# A minibinder for an actinomycete adenylate-forming enzyme

The target was a class I adenylate-forming enzyme family protein from Actinomycetota, possibly a single domain of it.

Target sequence: TIDDEGWIHTGDLGFVDDGGYLFLAGRANDLIIRGGENIAPEEVEAVLYEHPDVVEAGAAGLPDEQWGERVFAAAVVRDGSSCTEAELTAFCVERLPGHKRPEMVVLVDELPRTSTGKVVRRQLVPVLEALLHRP

Starting minibinder: QKVLNYLPSQLDITYEKPDYTPGFYRIAVRVKDNILKIKYTDINTGKEIILNAKVPIDAVKYSYDSDDYIVIMEDKDGNIFRVNLDGGPIRLQ

Here is the predicted structure of the unmutated complex.
Amino acid sequence: TIDDEGWIHTGDLGFVDDGGYLFLAGRANDLIIRGGENIAPEEVEAVLYEHPDVVEAGAAGLPDEQWGERVFAAAVVRDGSSCTEAELTAFCVERLPGHKRPEMVVLVDELPRTSTGKVVRRQLVPVLEALLHRP
Amino acid sequence: QKVLNYLPSQLDITYEKPDYTPGFYRIAVRVKDNILKIKYTDINTGKEIILNAKVPIDAVKYSYDSDDYIVIMEDKDGNIFRVNLDGGPIRLQ
């Protein structure tokens, strides 16, 4: 994976904010491109973590004929929660700009994660696709 | 082994190309001699930010662990040095 000039192209992105701070923004392949707009899955996930019942969250783009991709998310909620998928979806709609809003937040029992706790989004996409095609 | 963060508080970092615009940047890393170089390339404009960090290892091979965002360096004797790219924000000049 090292090119002829010695570079490893990591497949990851940095982000520079308006204040001039540079930080790690996640996998380039995880970047959701909806109608030409770049959306970091972490931004959707951060909103979900504001919900008191959400224990884990992961967001990804799924292919869409009209938009290229559309935003979807999966969440794990605490035991005993009566929280619904519709409630979590509405929660995100209230807190995110229109193009960043997930089409649906689905409930799952667990998310695919690395040993350090990072969501493995390439493994999340088939989970979301399977759940979205359920009857 | 201890993992250092790619931050001025933990490594001697110099800025080679500090000019930037806000936005997303592709990350590439290179190790030569005792310098871990990180190149950030704006996905829209192609503008580059280049940072150089002195590392206490004369690496003969290096790799990147994308699950943990760690650059792994190994010297001729098999000693390992690790640098985490996700250590927190770096204030650009």

All structures and binding outcomes here were computed from models of the interface, and none was measured.

## The flanks of the interface

The first candidate was Pro22→Leu/Tyr64→Met/Tyr69→Phe. Pro22 lay against the target's Asp17 and Asp18. Tyr64 packed on target Ile8, Thr10 and Asp12, hydrogen-bonding to the aspartate, while Tyr69 touched target Asp12, Leu24 and Lys118. The candidate was predicted to come out level with the starting design, which remained the current lead. The leucine lost Asp17, the methionine lost Asp12 and the phenylalanine lost Lys118, so neither tyrosine hydroxyl seemed essential.

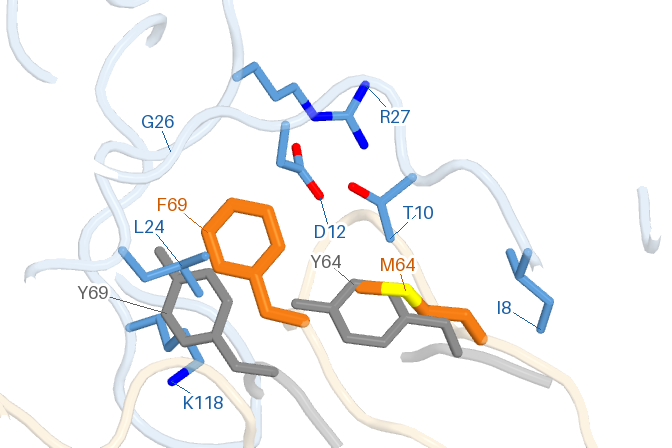
Tyr64→Met and Tyr69→Phe near target Ile8, Thr10, Asp12, Leu24 and Lys118, with old side chains gray, new ones orange and target residues blue. These views use one predicted model apiece and draw its polar contacts as dashes; the discussion ignores those that don't recur across predictions.

Lys39→His changed a strand residue resting on the target's Trp7. Modelled binding moved neither up nor down, and the lysine stayed. Histidine packed on the same indole, suggesting that the contact did not need a full positive charge.

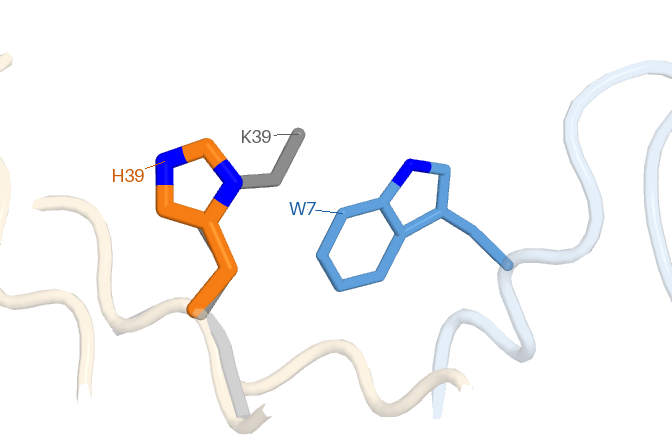
Lys39→His beside target Trp7.

Next came Ile38→Ala/Asn44→Gln/Pro89→Phe. Ile38 only grazed target Trp7, Asn44 brushed target Asn38, and Pro89 sat on target Tyr21 and Phe23. For predicted binding the set was neutral, and it was left behind. Ala38 still grazed Trp7, Gln44 made no lasting contact, and binder Tyr40 picked up target Gly14. Phe89 met the same partners as the proline, so its aromatic ring apparently had little more to offer.

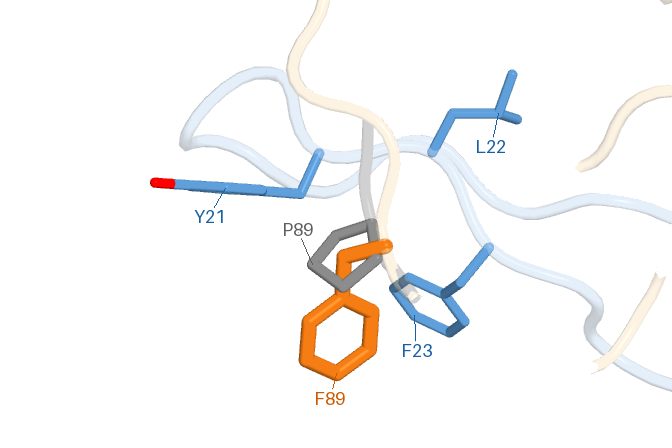
Pro89→Phe with target Tyr21, Leu22 and Phe23.

## The central strand

Phe24→Tyr added a hydroxyl to a ring that lay among the target's Leu13, Phe15, Ala25, Leu31, Asn38 and Ala40. By the model's reckoning this variant was a stronger binder, and it became the current lead. The tyrosine kept Phe15 and Ala40, gave up the others and reached target Glu42. Meanwhile binder Arg26 settled on target Leu13, and binder Ile43 packed on target Leu31 and formed a backbone hydrogen bond with Asn38. The hydroxyl probably suited the polar edge of the site, and the repositioned ring may have let its neighbours close in.

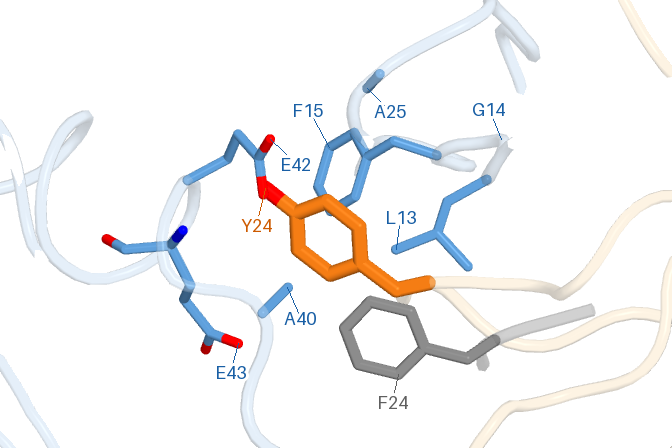
Phe24→Tyr among target Leu13, Phe15, Ala25, Ala40, Glu42 and Glu43.

The following candidate was Tyr24→Glu/Tyr62→Ile/Ile90→Leu. Tyr24 held the site just described, Tyr62 packed on target Ile2 and Ile8 and hydrogen-bonded to the backbone of Gly6, and Ile90 paired its backbone with target Leu22. The predicted grip loosened, so the current lead stood. Leu90 preserved the pairing, but Ile62 kept only Ile8, Glu24 kept only Phe15, and binder Ile43 lost its hold on target Leu31 and Asn38. Replacing a ring with a carboxylate near the target's Glu42 and Glu43 was a plausible cause, although the loss of Tyr62 could also have mattered.

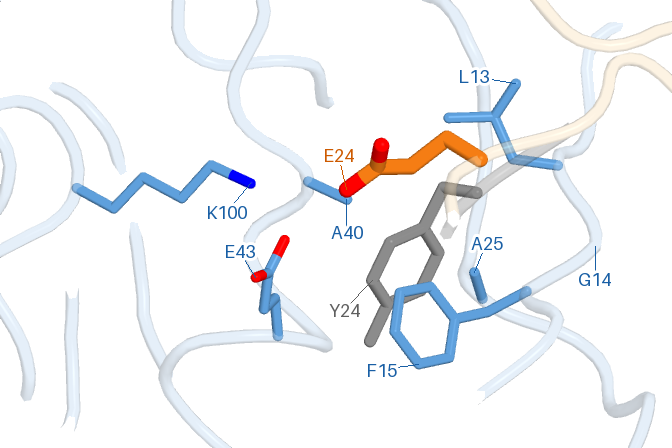
Tyr24→Glu near target Phe15, Ala40, Glu43 and Lys100.

Gly23→Leu put a side chain on a residue whose backbone hydrogen-bonded to target Val16. It was expected to fall behind the current lead and was dropped. The hydrogen bond survived and the leucine gained no packing. Binder Arg26 slipped off target Leu13, but the contacts gave no clear explanation. Perhaps this end of the strand needed glycine's small size or conformational freedom.

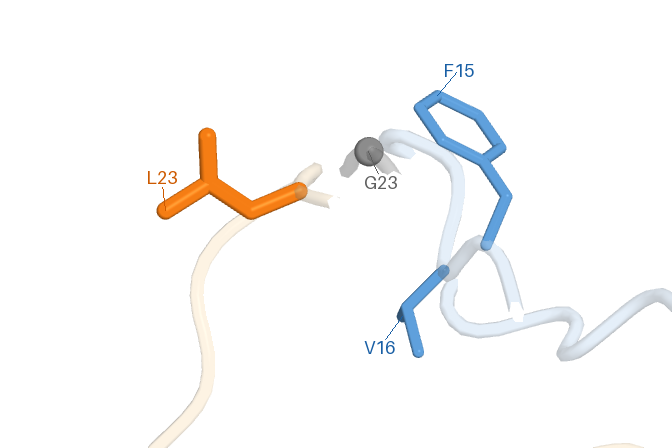
Gly23→Leu beside target Phe15 and Val16.

In Ile27→Tyr/Lys39→Gln/Leu92→Met, the first swap lay in the middle of the paired strand, where Ile27 made backbone hydrogen bonds to target Thr10 and Asp12 and packed on Asp12, Leu13 and Gly14. Lys39 rested on target Trp7, and Leu92 covered target Val16 and Leu22 while pairing with Gly20. Computed binding moved downward, and none of the swaps was kept. Gln39 and Met92 retained the old contacts. Tyr27 kept the hydrogen bonds but left Gly14 and spread onto target Thr10 and Leu24. The ring may have been too bulky for a spot that suited a compact, β-branched residue, though it was never tested alone.

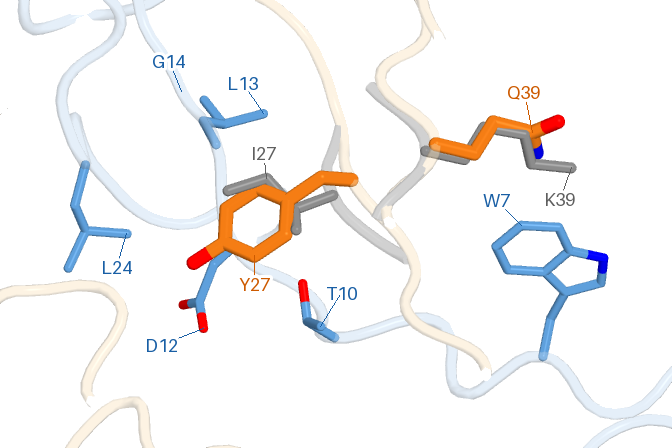
Ile27→Tyr and Lys39→Gln with target Trp7, Thr10, Asp12, Leu13, Gly14 and Leu24.

## The binder's second strand and C-terminal loop

Asp12→Lys reversed a charge on the binder's second strand, where the aspartate had no regular contact with the target. The swap was neutral for predicted binding and was not adopted. Lysine made no contact either, so the charge was probably too distant to matter.

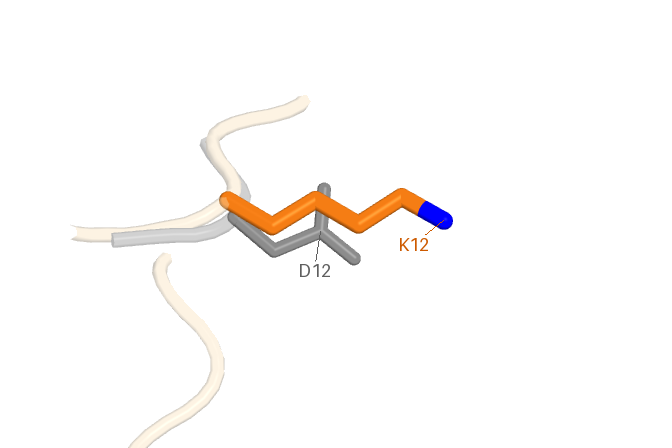
Asp12→Lys on the binder, with no target residue close enough to draw.

Leu92→Ala trimmed the residue that covered target Val16 and Leu22 and paired with Gly20. The model rated it as good a binder as the current lead, which stayed in place. Alanine made only glancing contact with Gly20, but binder Ile90 now packed on target Leu22, and binder Tyr20 hydrogen-bonded to the Gly20 backbone. These neighbours may have made up the loss.

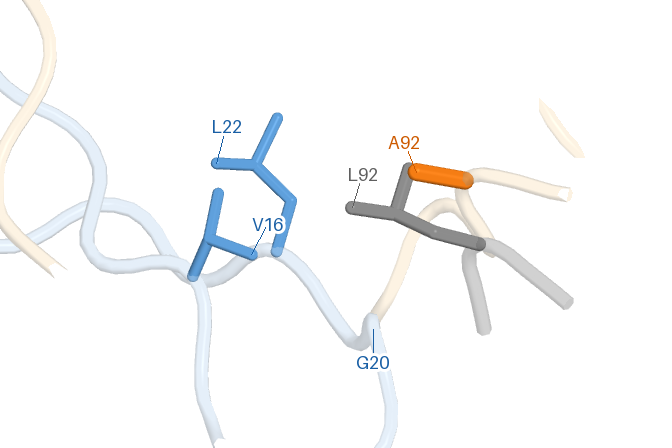
Leu92→Ala with target Val16, Gly20 and Leu22.

## Around the target's Trp7 and Leu22

Arg30→Phe/Tyr40→Leu/Val83→Ile came next. Arg30 lay on target Gly6 and Trp7 and hydrogen-bonded to the backbone of Glu5, Tyr40 packed on target Leu22, and Val83 had no persistent target contact. The modelled grip tightened, and all three swaps passed into the current lead. Phe30 gave up the hydrogen bond but stayed on Gly6 and Trp7, Leu40 stayed on Leu22, and Ile83 remained out of contact. Binder Ile90 gained packing on target Leu22 and binder Tyr24 on target Ala25, while binder Arg26, Tyr62 and Tyr69 each shed some packing. A rigid ring against the indole and a better aliphatic fit around Leu22 were both plausible reasons, but no swap could be credited alone.

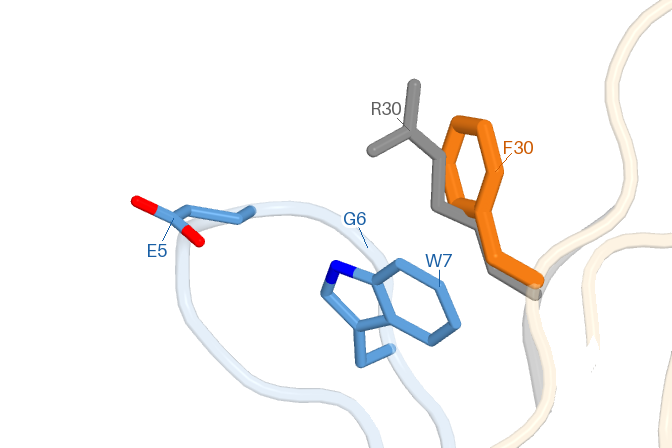
Arg30→Phe with target Glu5, Gly6 and Trp7.

Asn44→Lys/Gly87→Ala/Ile90→Phe altered three loop positions. Asn44 by now packed on target Asn38 and hydrogen-bonded to its backbone, Gly87 made no steady contact, and Ile90 both paired with and packed on target Leu22. This candidate was predicted to land far behind the current lead and was discarded. Phe90 kept both interactions and Ala87 gained none, but Lys44 let go of Asn38. Binder Tyr24, Ile27 and Ile43 also lost packing on target Glu43, Leu24 and Leu31, respectively. The broken hydrogen bond, a strained loop at position 87 or crowding by Phe90 could each have contributed.

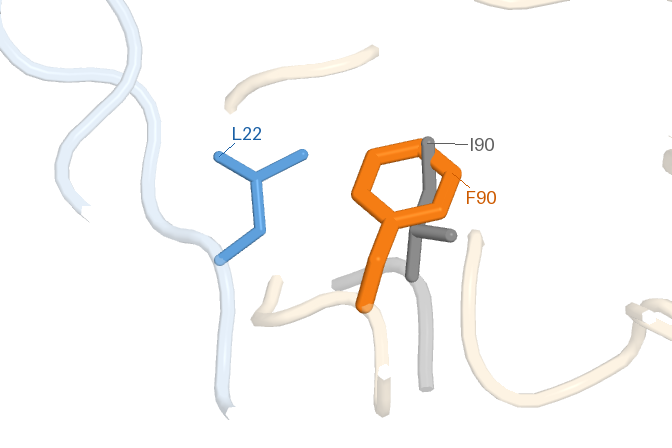
Ile90→Phe against target Leu22.

## The body of the binder

Asp12→Lys was then tried on the new lead, where the binder's aspartate again lay clear of the target. Predicted binding neither rose nor fell, and the swap was set aside. As before, the lysine found no partner.

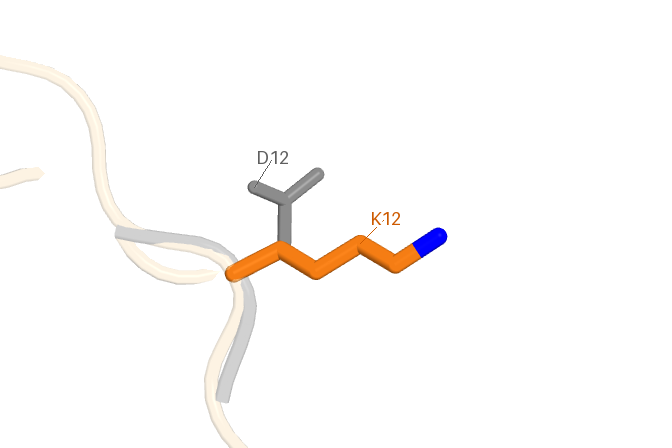
Asp12→Lys in the newer background, with no target residue near enough to show.

Asp12→Lys/Ala53→Leu/Ile70→Thr combined three strand positions, none in sustained contact with the target. The combination was computed to be neutral and was not carried forward. The new side chains also stayed off the interface, although binder Tyr69 regained target Leu24.

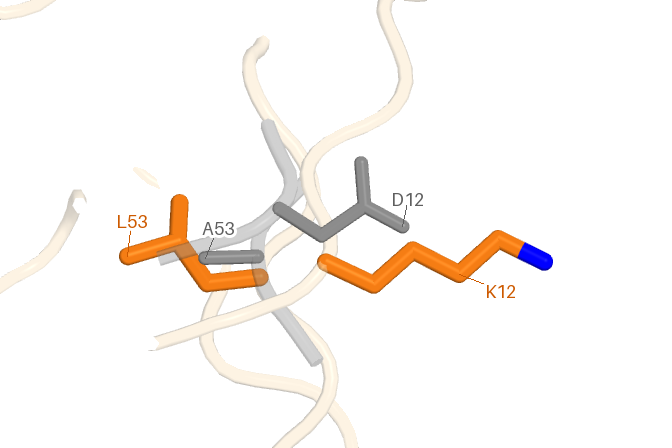
Asp12→Lys and Ala53→Leu, with no target residue within drawing range.

Ala53→Leu alone enlarged one of those noncontacting residues. In the model it bound as well as the current lead, which was retained. Leu53 did not reach the target. Binder Tyr69 packed on target Leu24 as Ile27 left it, and binder Tyr64 packed on target Asp12, apparently to no net effect.

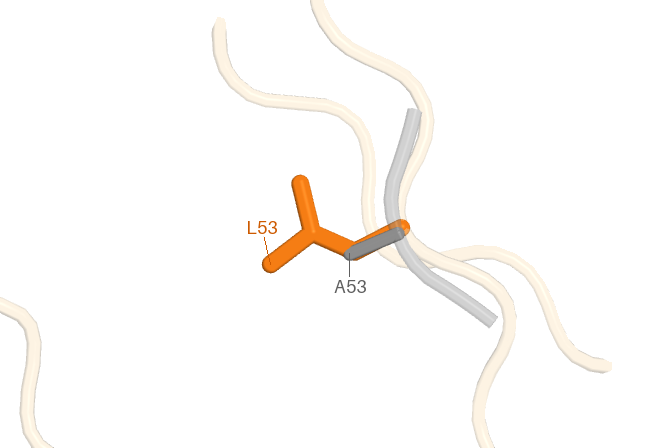
Ala53→Leu, with no target residue nearby to draw.

Leu7→Asp placed a charge in a loop near the binder's N-terminus, where the leucine had no steady target contact. The predicted grip neither tightened nor loosened, and the leucine stayed. The aspartate was equally uninvolved, which probably explained the tolerance.

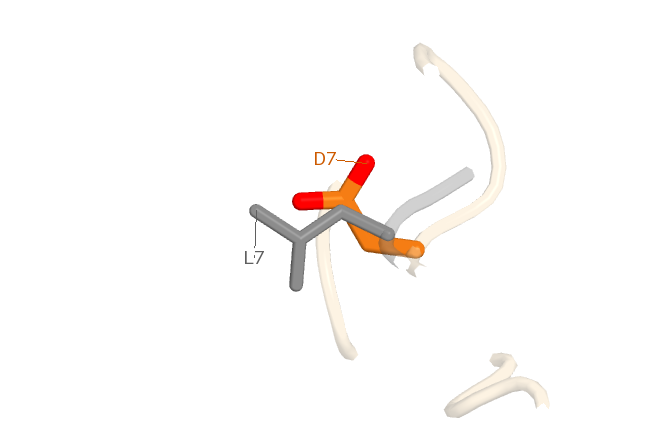
Leu7→Asp, with no target residue close enough to appear.

## The rim and its supporting strands

Lys39→Ile/Leu51→Ala/Pro89→Gln changed residues that lay on target Trp7, grazed target Leu22, and packed on target Tyr21 and Phe23, respectively. It was expected to finish level with the current lead and was not kept. Ile39 still covered Trp7, Ala51 lost contact, and Gln89 left both aromatic rings and merely brushed Leu22. The proline's packing therefore seemed dispensable, though small shifts elsewhere, including binder Tyr69 returning to target Leu24, may have compensated.

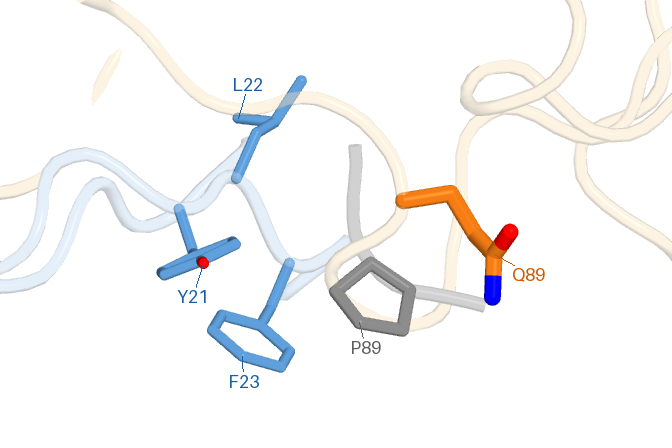
Pro89→Gln with target Tyr21, Leu22 and Phe23.

Ile70→Thr, now by itself, changed a strand residue with no regular target contact. Modelled binding held steady, and the current lead was unchanged. Threonine also stayed off the target, and its β-branched shape probably suited the strand much as isoleucine's had.

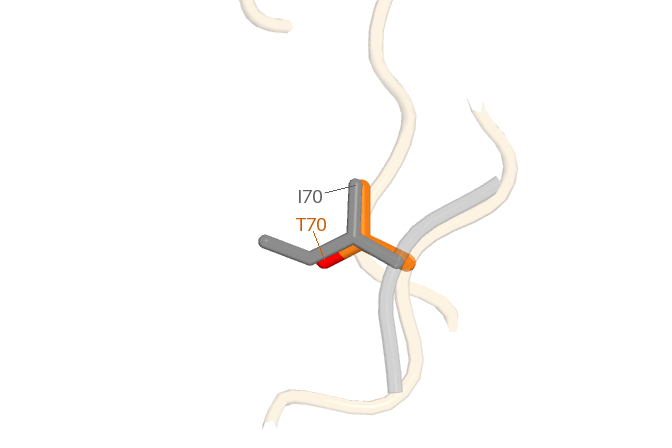
Ile70→Thr, with no target residue in range to draw.

Phe30→Tyr added a hydroxyl to the ring lying on target Gly6 and Trp7. The predicted effect on binding was neutral, so phenylalanine remained. Tyrosine packed on the same residues without gaining a hydrogen bond, suggesting that the ring was what the two usefully shared. Elsewhere, binder Tyr69 lost its hydrogen bond to target Lys118 at no evident cost.

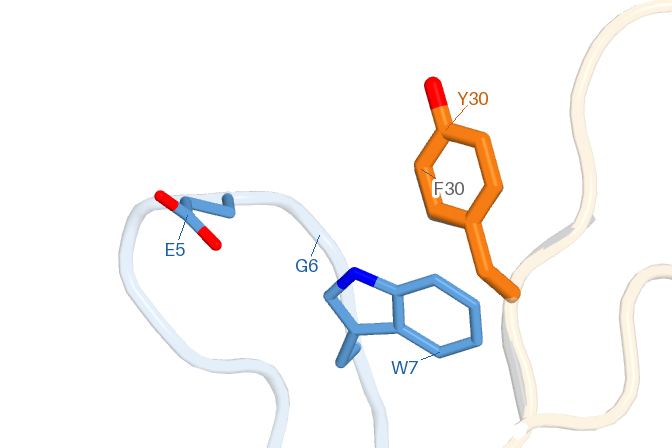
Phe30→Tyr with target Glu5, Gly6 and Trp7.

## The whole interface

The best design overall carried Phe24→Tyr/Arg30→Phe/Tyr40→Leu/Val83→Ile. It was predicted to bind far better than the starting design, with a confidently modelled interface.

Final minibinder: QKVLNYLPSQLDITYEKPDYTPGYYRIAVFVKDNILKIKLTDINTGKEIILNAKVPIDAVKYSYDSDDYIVIMEDKDGNIFRINLDGGPIRLQ

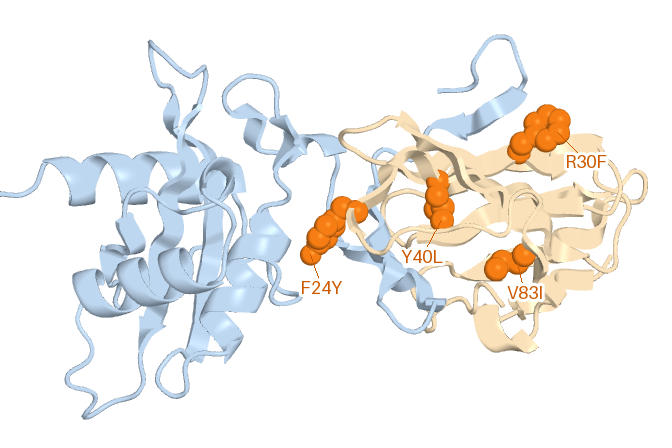
The final complex, with the target pale blue, the binder pale orange and side chains that differ from the start shown as orange spheres.

The predictions favored an interface built on backbone pairing. Binder Gly23, Tyr25, Ile27 and Val29 ran along the target from Val16 to Ile8, while binder Ile90 and Leu92 paired with target Leu22 and Gly20. Along the central strand, the models preferred glycine to leucine at 23 and tyrosine to phenylalanine at 24, the clearest single gain, with its ring between target Phe15, Ala40 and the acidic Glu42 and Glu43.

Less certainly, because the swaps came in groups, they favored a compact isoleucine at binder position 27, an aromatic ring at 30 against target Trp7, and aliphatic residues at 40 and 90 around target Leu22, with Ile83 in the background. Binder Ile43 and Asn44 on target Asn38, Tyr62 on target Ile8, and Gly87 also looked worth preserving.

On the same predictions, leucine at binder position 23 was to be avoided, and the main suspects in the other setbacks were an acid at 24, large rings at 27 or 90, lysine at 44 and alanine at 87. Binder positions 39, 89 and 92 tolerated quite different side chains, and swaps at the noncontacting positions 7, 12, 53 and 70 brought no predicted gain.